The target is a SiaC family regulatory phosphoprotein domain-containing protein from Verrucomicrobiota.

Target sequence: MSPLEIPATDYTPHVFEDSKTGVIWFKGEAYPENASAYFQPIMEWMRSRIGEKQPLKLAFSLDYLNTSSTKALLDLLALLEAYHQQGGKVSVIWYYQSDLEVMKETGEELLHDFSLPRLLEPLGRLT

Starting nanobody, numbered sequentially along the chain: QVQLQESGGGLVQPGGSLRLSCAASGTDGGLFNMGWYRQAPGKERELVASISFLGSLKYAESVEGRFTISRDNVKNTLYLQMNSLKPEDTAMYYCRDLIFKSWGQGTQVTVSS

Folding the sequences together gives this model.
Amino acid sequence: MSPLEIPATDYTPHVFEDSKTGVIWFKGEAYPENASAYFQPIMEWMRSRIGEKQPLKLAFSLDYLNTSSTKALLDLLALLEAYHQQGGKVSVIWYYQSDLEVMKETGEELLHDFSLPRLLEPLGRLT
Amino acid sequence: QVQLQESGGGLVQPGGSLRLSCAASGTDGGLFNMGWYRQAPGKERELVASISFLGSLKYAESVEGRFTISRDNVKNTLYLQMNSLKPEDTAMYYCRDLIFKSWGQGTQVTVSS
């Protein structure tokens, strides 16, 4: 299976699989004009991995989400929840800047409906 | 940014009913986690009811069985059906988007004989 690699743009995050850990990262900001089209190849990649019964470990380090990207992310989380309910191995880590309480609260609210294993983790300041 | 506008408040007698509406704009993805809050004079805002993205419902104990929250994603509108109203339900009612933390301006509900 080809590894996932989608470079960041000014409006979209870097989405990639770390080859050493197998963690799928979402880093940056997400406000593409067409969120459905942007997230579609990510969703297809996830469905393929699920079809092979592979573990899915996701890590989010997002600074901003617009409403359509929030919908796409919730659809992704619902897909992962369904896999988890079927006995699939799924985990999510939601990173947030320690001085951005709104992003911690966003992560809590997005994960509210789901039972999949999760961890919300503050990031330290970089000096 | 999500913008919210409440309507449907008014004066009603005890035992009466009202239906509140909250029209949302600035959302191209629809409504997700939403809530109704209320604030009586001299009190803090309190959660009345909430509905999650997947449809899970939560109600304050004081309104359970009498109030019903619902959502119409075709109209981008949140509703609160309030039945068997009591004087204690008198408050300003606010719609809230729980993900983006937006508030509406409020609609007044007054229950008095």

All structures and binding effects described here are computed predictions, not laboratory measurements.

## Candidate 1: K101L

The first edit, K101L, replaces a lysine in the binder's CDR3 that rests against the target's Glu105. The change is expected to reduce affinity, and the starting design remains the current lead. No reliable binding pose emerges. A purely hydrophobic side chain may be a poor neighbour for an acidic residue.

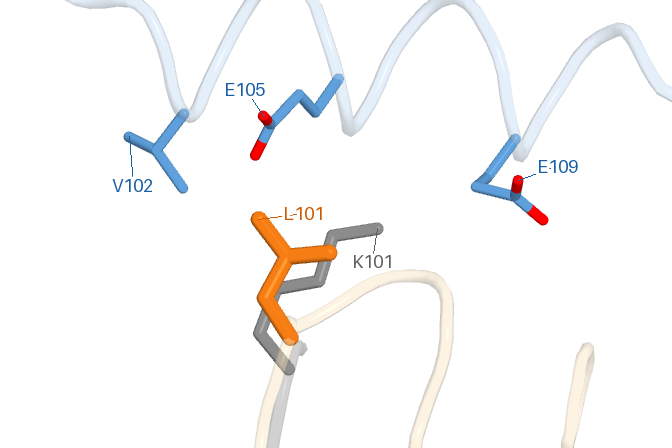
K101L near target Val102, Glu105 and Glu109, with the old side chain in gray, the new one in orange and target residues in blue. Here and below, any dashes link polar atoms that lie close in one sampled model; the description keeps to bonds found in a majority of the models.

## Candidate 2: D28S and I99V

D28S shortens a CDR1 aspartate that hydrogen-bonds to target Thr67 and the backbone of Ser68. I99V trims a CDR3 isoleucine lying against target Thr70, Glu109 and Leu110. This candidate is predicted to bind more weakly than the current lead. Its placement is uncertain. Shorter side chains might fall short of their partners, but either edit could be responsible.

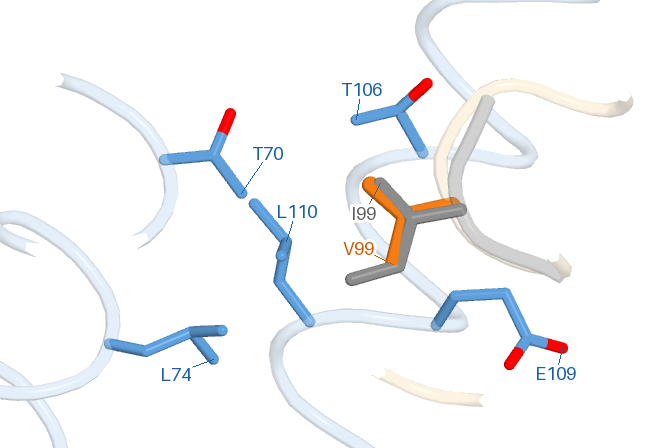
I99V among target Thr70, Leu74, Thr106, Glu109 and Leu110.

## Candidate 3: T27L

In CDR1, T27L puts a larger, nonpolar side chain in place of a threonine that only grazes target Thr67. The edit is expected to hurt. The model cannot place the binder with confidence, and so faint an original contact does not explain the loss.

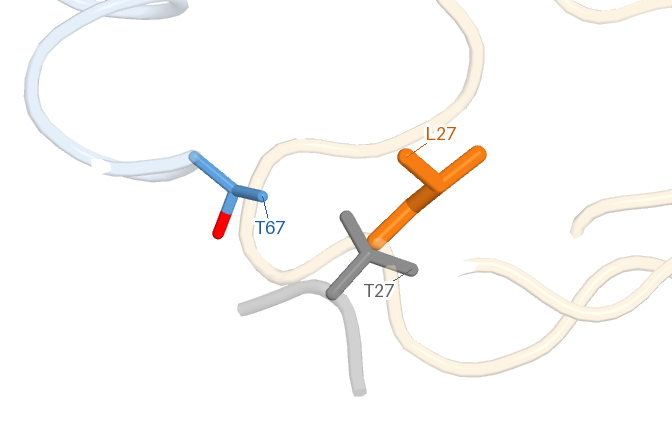
T27L beside target Thr67.

## Candidate 4: N33D and S52A

N33D alters a CDR1 asparagine that lies against target Glu109 and hydrogen-bonds to its side chain and backbone. S52A removes the CDR2 hydroxyl that bonds to target Asp113. The pair is inferior by the score, and no dependable pose is found. Both edits take hydrogen-bond donors away from an acidic patch, and Asp33 adds a negative charge that could repel it. Their separate effects are unknown.

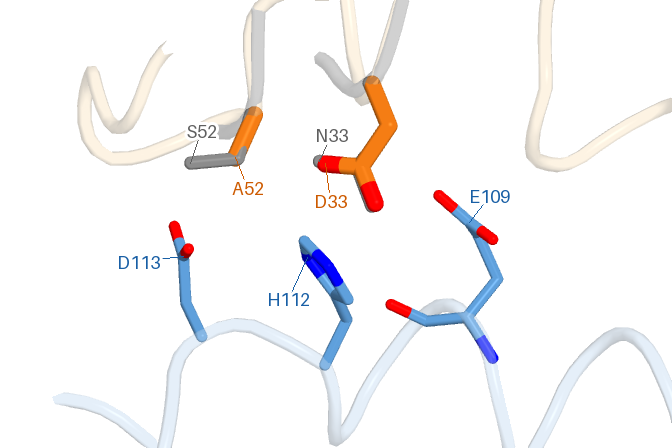
N33D and S52A near target Glu109, His112 and Asp113, with the variant laid onto the earlier design's pose.

## Candidate 5: F32L

The binder's Phe32, in CDR1, sits against the helical target residues Thr70, Lys71 and Leu74. With the edit F32L, the modelled interaction gets stronger, and this candidate becomes the current lead.

Leu32 keeps the same partners. Nearby, binder Gly29 gains a backbone hydrogen bond to target Thr67, while binder Leu54 loses its backbone bond to Asp113. The smaller side chain may let CDR1 settle more comfortably against the helix while still covering its nonpolar surface.

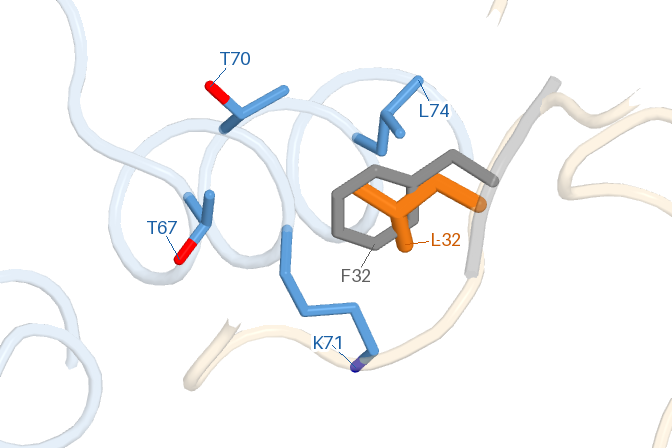
F32L facing target Thr67, Thr70, Lys71 and Leu74.

## Candidate 6: F53W

F53W enlarges a CDR2 ring that leans on target Lys71, Leu74 and Asp75. Relative to the current lead, it is expected to reduce affinity.

Trp53 stays against Lys71 and Leu74 and hydrogen-bonds to Asp75. Binder Asp28 and Lys58 gain bonds to target Asn66 and His112, respectively, while Asp28 and Gly29 lose bonds to Thr67. The double ring may be too bulky to fit well, although the contacts alone do not settle this.

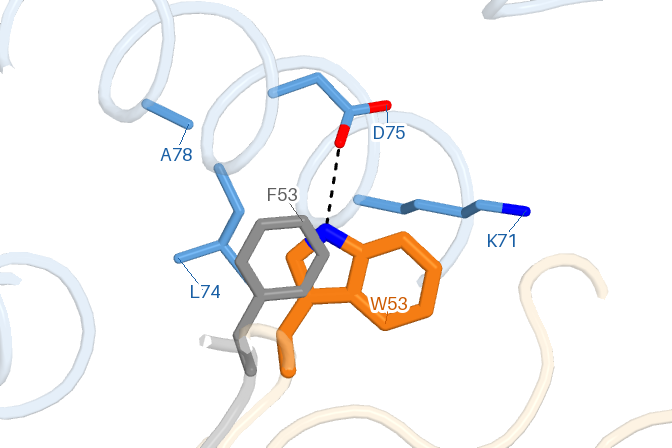
F53W alongside target Lys71, Leu74, Asp75 and Ala78.

## Candidate 7: G29N and L32I

G29N adds a side chain to the CDR1 glycine whose backbone bonds to target Thr67. L32I reshapes the leucine resting on Thr70, Lys71 and Leu74. Together they are predicted to bind much more weakly, and the binder finds no convincing position. Losing glycine's flexibility or branching a side chain close to the backbone could each disturb the loop.

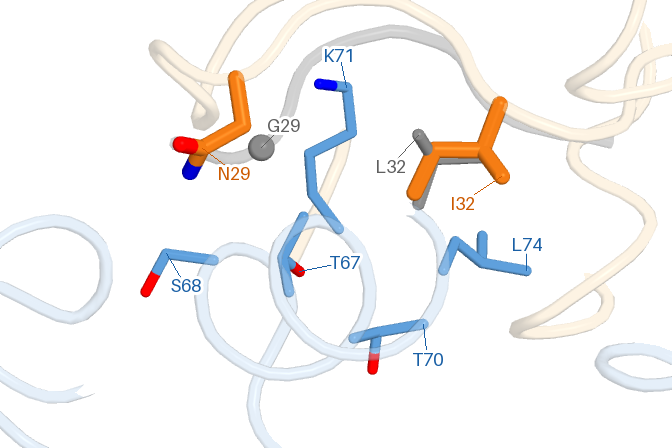
L32I and G29N near target Thr67, Ser68, Thr70, Lys71 and Leu74.

## Candidate 8: N33G and S56P

N33G removes the binder side chain that hydrogen-bonds to target Glu109, and S56P replaces a CDR2 serine that just brushes Asp113. The combination is expected to hurt badly. No trustworthy pose results. The missing amide may matter, but so may the constraint that proline places on the CDR2 backbone.

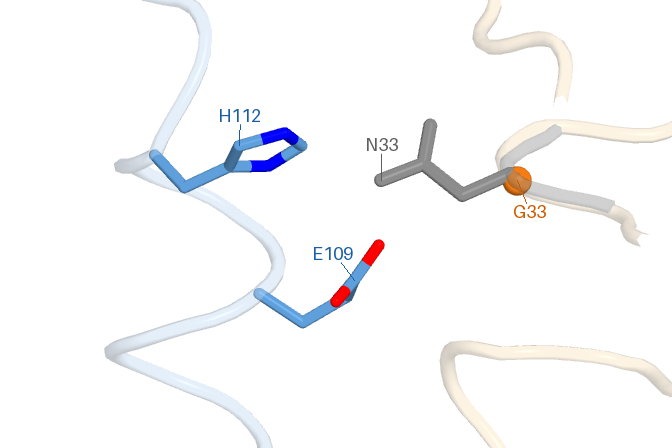
N33G near target Glu109 and His112, with the variant laid onto the earlier design's pose.

## Candidate 9: L98R

Leu98 of CDR3 rests on target Glu109, and L98R gives this position a positive charge. The candidate is about level by the score, so the current lead keeps its leucine. Arg98 preserves the packing and adds a salt bridge to Glu109. The cost of shedding water and immobilizing a long side chain may cancel that attraction.

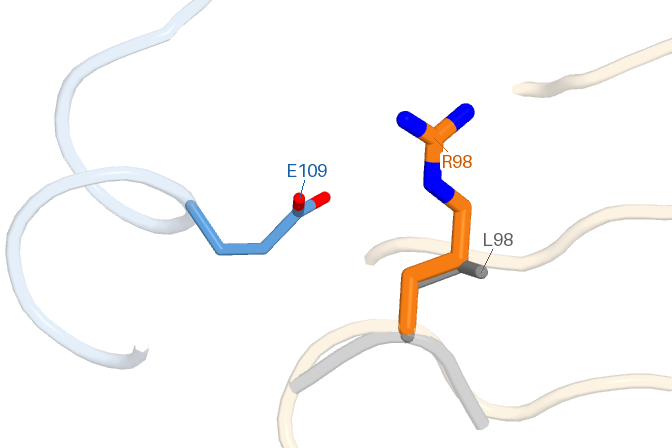
L98R next to target Glu109.

## Candidate 10: F53L

F53L exchanges the binder's aromatic ring over target Lys71, Leu74 and Asp75 for a smaller aliphatic group. The modelled interaction gets far weaker, and the pose becomes uncertain. This stretch of helix seems to need the broad, flat face of a ring, which leucine cannot supply.

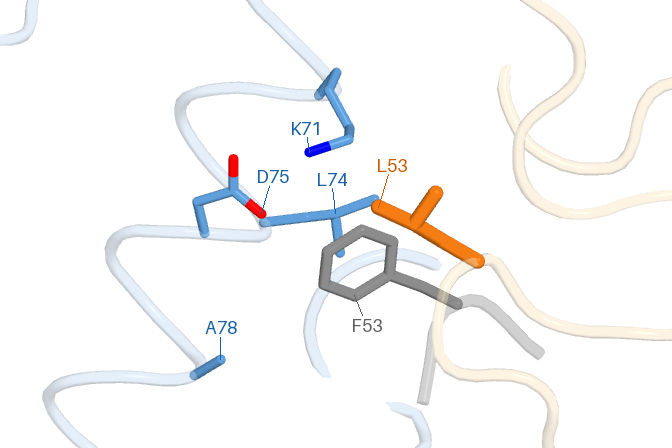
F53L alongside target Lys71, Leu74, Asp75 and Ala78.

## Candidate 11: S52R

The binder's Ser52 touches and hydrogen-bonds to target Asp113. Lengthening it with S52R is expected to enhance affinity, and the edit joins F32L in the current lead.

Arg52 forms a salt bridge with Glu109, hydrogen-bonds to His112 and lies against both His112 and Asp113. Binder Asn33 gives up its bond to the Glu109 backbone. Arg98 also reached Glu109, without a predicted gain, so the advantage here probably comes from spanning several residues of the acidic patch.

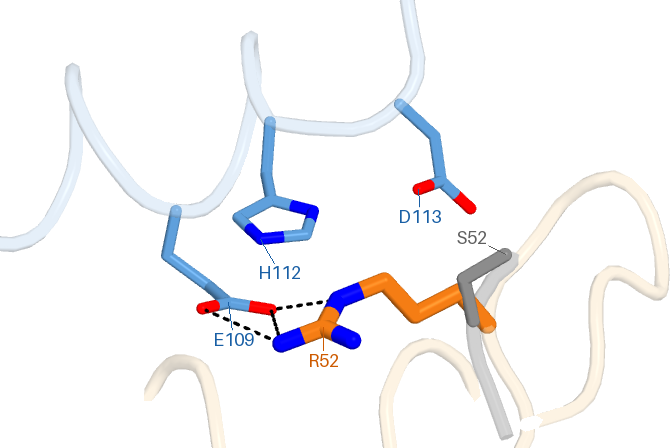
S52R among target Glu109, His112 and Asp113.

## Candidate 12: D28I and R52T

D28I makes a hydrophobic residue of the binder aspartate that bonds to target Thr67 and Ser68. R52T shortens the arginine that engages Glu109, His112 and Asp113. This candidate is far inferior by the score and has no reliable pose. Isoleucine's side chain cannot accept hydrogen bonds and threonine cannot form a salt bridge, so two separate polar anchors may be weakened at once.

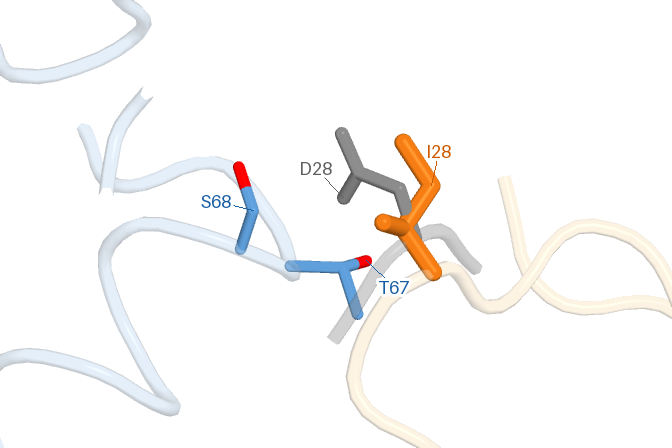
D28I beside target Thr67 and Ser68.

## Candidate 13: L54D

L54D introduces a negative charge in CDR2, where leucine meets the ring of target Phe114. The resulting nanobody is predicted to bind much more weakly. It adopts a different pose, with Asp54 against target Trp25 and hydrogen-bonded to Tyr95. A carboxylate is probably unwelcome at the original site, where it would face a nonpolar ring beside the acidic Asp113.

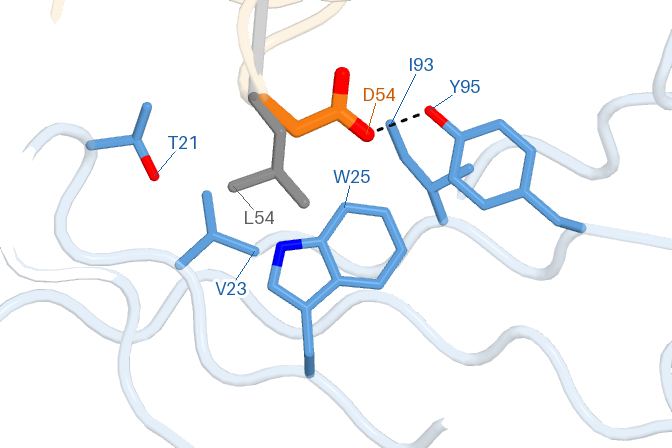
L54D near target Thr21, Val23, Trp25, Ile93 and Tyr95, with the old binder laid onto the new pose.

## Candidate 14: R52T

R52T now appears alone, replacing the binder arginine that pairs with target Glu109 and contacts His112 and Asp113. It is expected to hurt, and Arg52 stays.

Thr52 touches and hydrogen-bonds to Asp113, much as serine did, but reaches neither Glu109 nor His112. This supports the value of length and charge here. The larger drop in candidate 12 suggests that D28I carried a cost of its own.

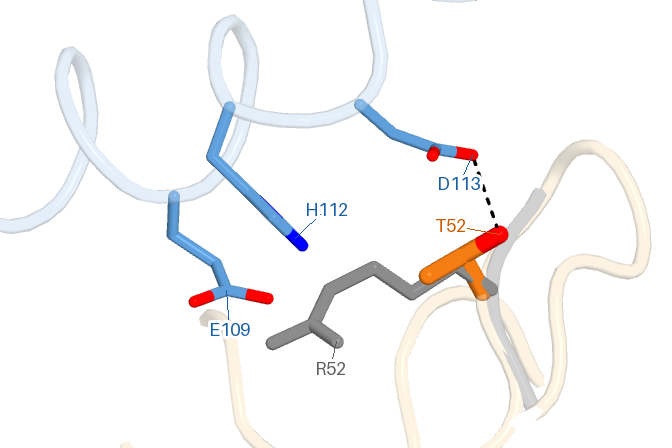
R52T among target Glu109, His112 and Asp113.

## Candidate 15: L32F and L54K

L32F restores the original ring where binder Leu32 meets target Thr70, Lys71 and Leu74. L54K places a positive charge where Leu54 meets Phe114. The pair is expected to reduce affinity sharply.

Lys54 still touches Phe114, but Phe32 misses Thr70. Binder Asp28 loses packing and a hydrogen bond with target Ser68, and Gly29 loses its bond to Thr67. This fits the earlier preference for leucine at position 32, though the lysine may share the blame.

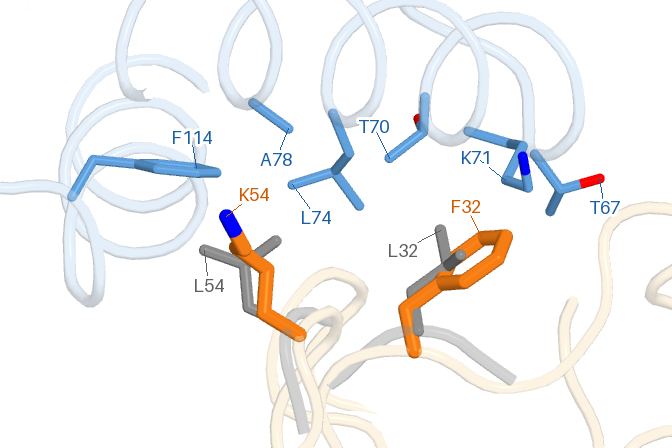
L32F and L54K with target Thr67, Thr70, Lys71, Leu74, Ala78 and Phe114.

## Candidate 16: F53Y and K101G

F53Y adds a hydroxyl to the binder ring that now rests on target Leu74 and Asp75. K101G removes a lysine side chain that by this stage only skims Glu105. The candidate is predicted to bind more tightly, and both edits enter the current lead.

Tyr53 covers Lys71, Leu74 and Asp75 and hydrogen-bonds to Asp75, while Gly101 makes no lasting target contact. In CDR1, Asp28 and Gly29 lose their earlier bonds to target Thr67. Asp28 instead bonds to Asn66 and the Thr67 backbone, and Leu32 gains contact with Thr67. Tyrosine plausibly provides a donor for Asp75 without tryptophan's bulk, but the gain cannot be assigned to either edit alone.

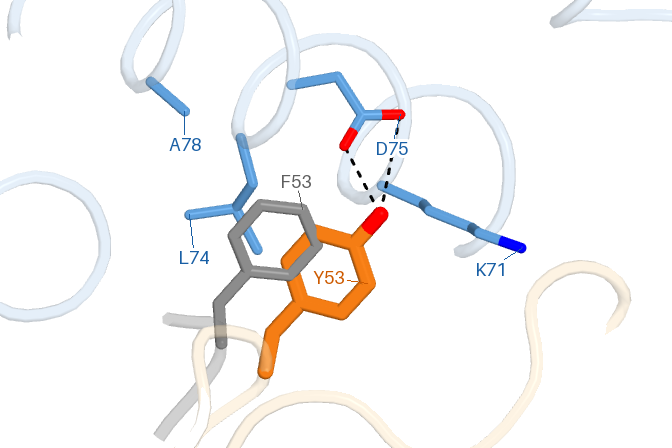
F53Y alongside target Lys71, Leu74, Asp75 and Ala78.

## Candidate 17: G29S and F100R

G29S alters the CDR1 glycine that lightly touches target Thr67, Ser68 and Lys71. F100R replaces the CDR3 ring resting on Thr70. The modelled interaction becomes much weaker.

Ser29 lies against Thr67 and Ser68 and hydrogen-bonds to their backbone, while Arg100 leaves Thr70 and bonds to the backbone of target Leu65. These new bonds may not repay the loss of aromatic packing, of loop flexibility, or of both.

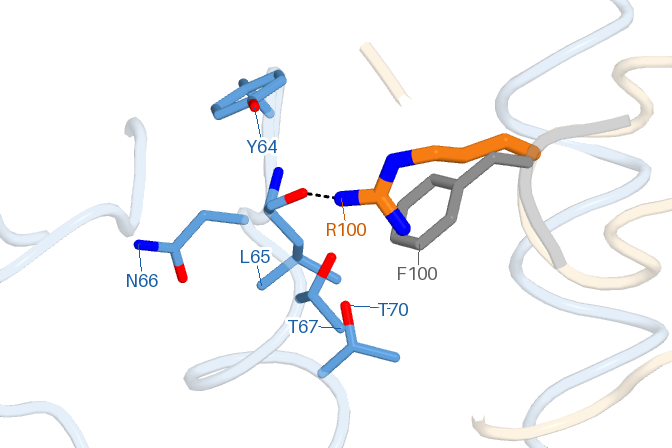
F100R near target Tyr64, Leu65, Asn66, Thr67 and Thr70.

## What the target favors

The best design is candidate 16, carrying F32L, S52R, F53Y and K101G. It is far superior to the starting design by the score, and its interface is modelled with confidence.

Final sequence: QVQLQESGGGLVQPGGSLRLSCAASGTDGGLLNMGWYRQAPGKERELVASIRYLGSLKYAESVEGRFTISRDNVKNTLYLQMNSLKPEDTAMYYCRDLIFGSWGQGTQVTVSS

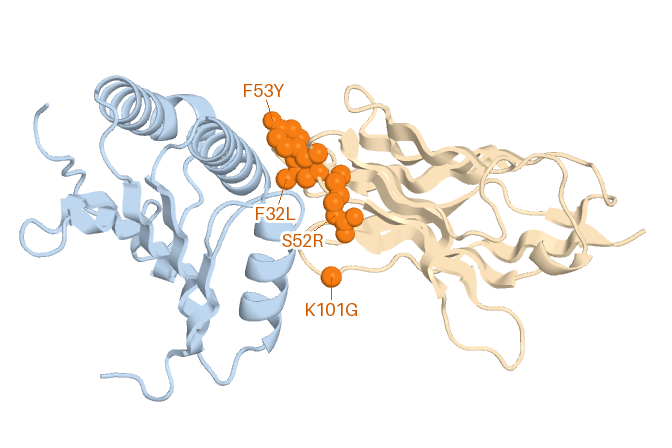
The final complex, with the target pale blue, the binder pale orange and the side chains that differ from the start shown as orange spheres.

The predictions favor closely fitted packing along the target helix bearing Thr70, Lys71 and Leu74. Leucine suits binder position 32, and position 53 prefers a single aromatic ring, with tyrosine also able to bond to Asp75. Binder Leu54 covers target Ala78 and Phe114, while Ile99 and Phe100 gather around Thr70, with Ile99 also reaching Leu110.

Polar anchors flank this packing. The favored designs keep binder Asp28 bonded to the target's Asn66 to Ser68 segment, with glycine at position 29. At target Glu109, they offer an amide from Asn33 and a long, positive side chain from Arg52.

The predictions argue against aspartate at position 54, leucine or tryptophan at 53, and leucine at 27 or 101. Paired edits also warn, less conclusively, against replacing Asp28, Gly29, Asn33, Ile99 or Phe100. An added hydrogen bond or salt bridge does not by itself ensure better predicted affinity, and seems most useful when the surrounding fit is preserved.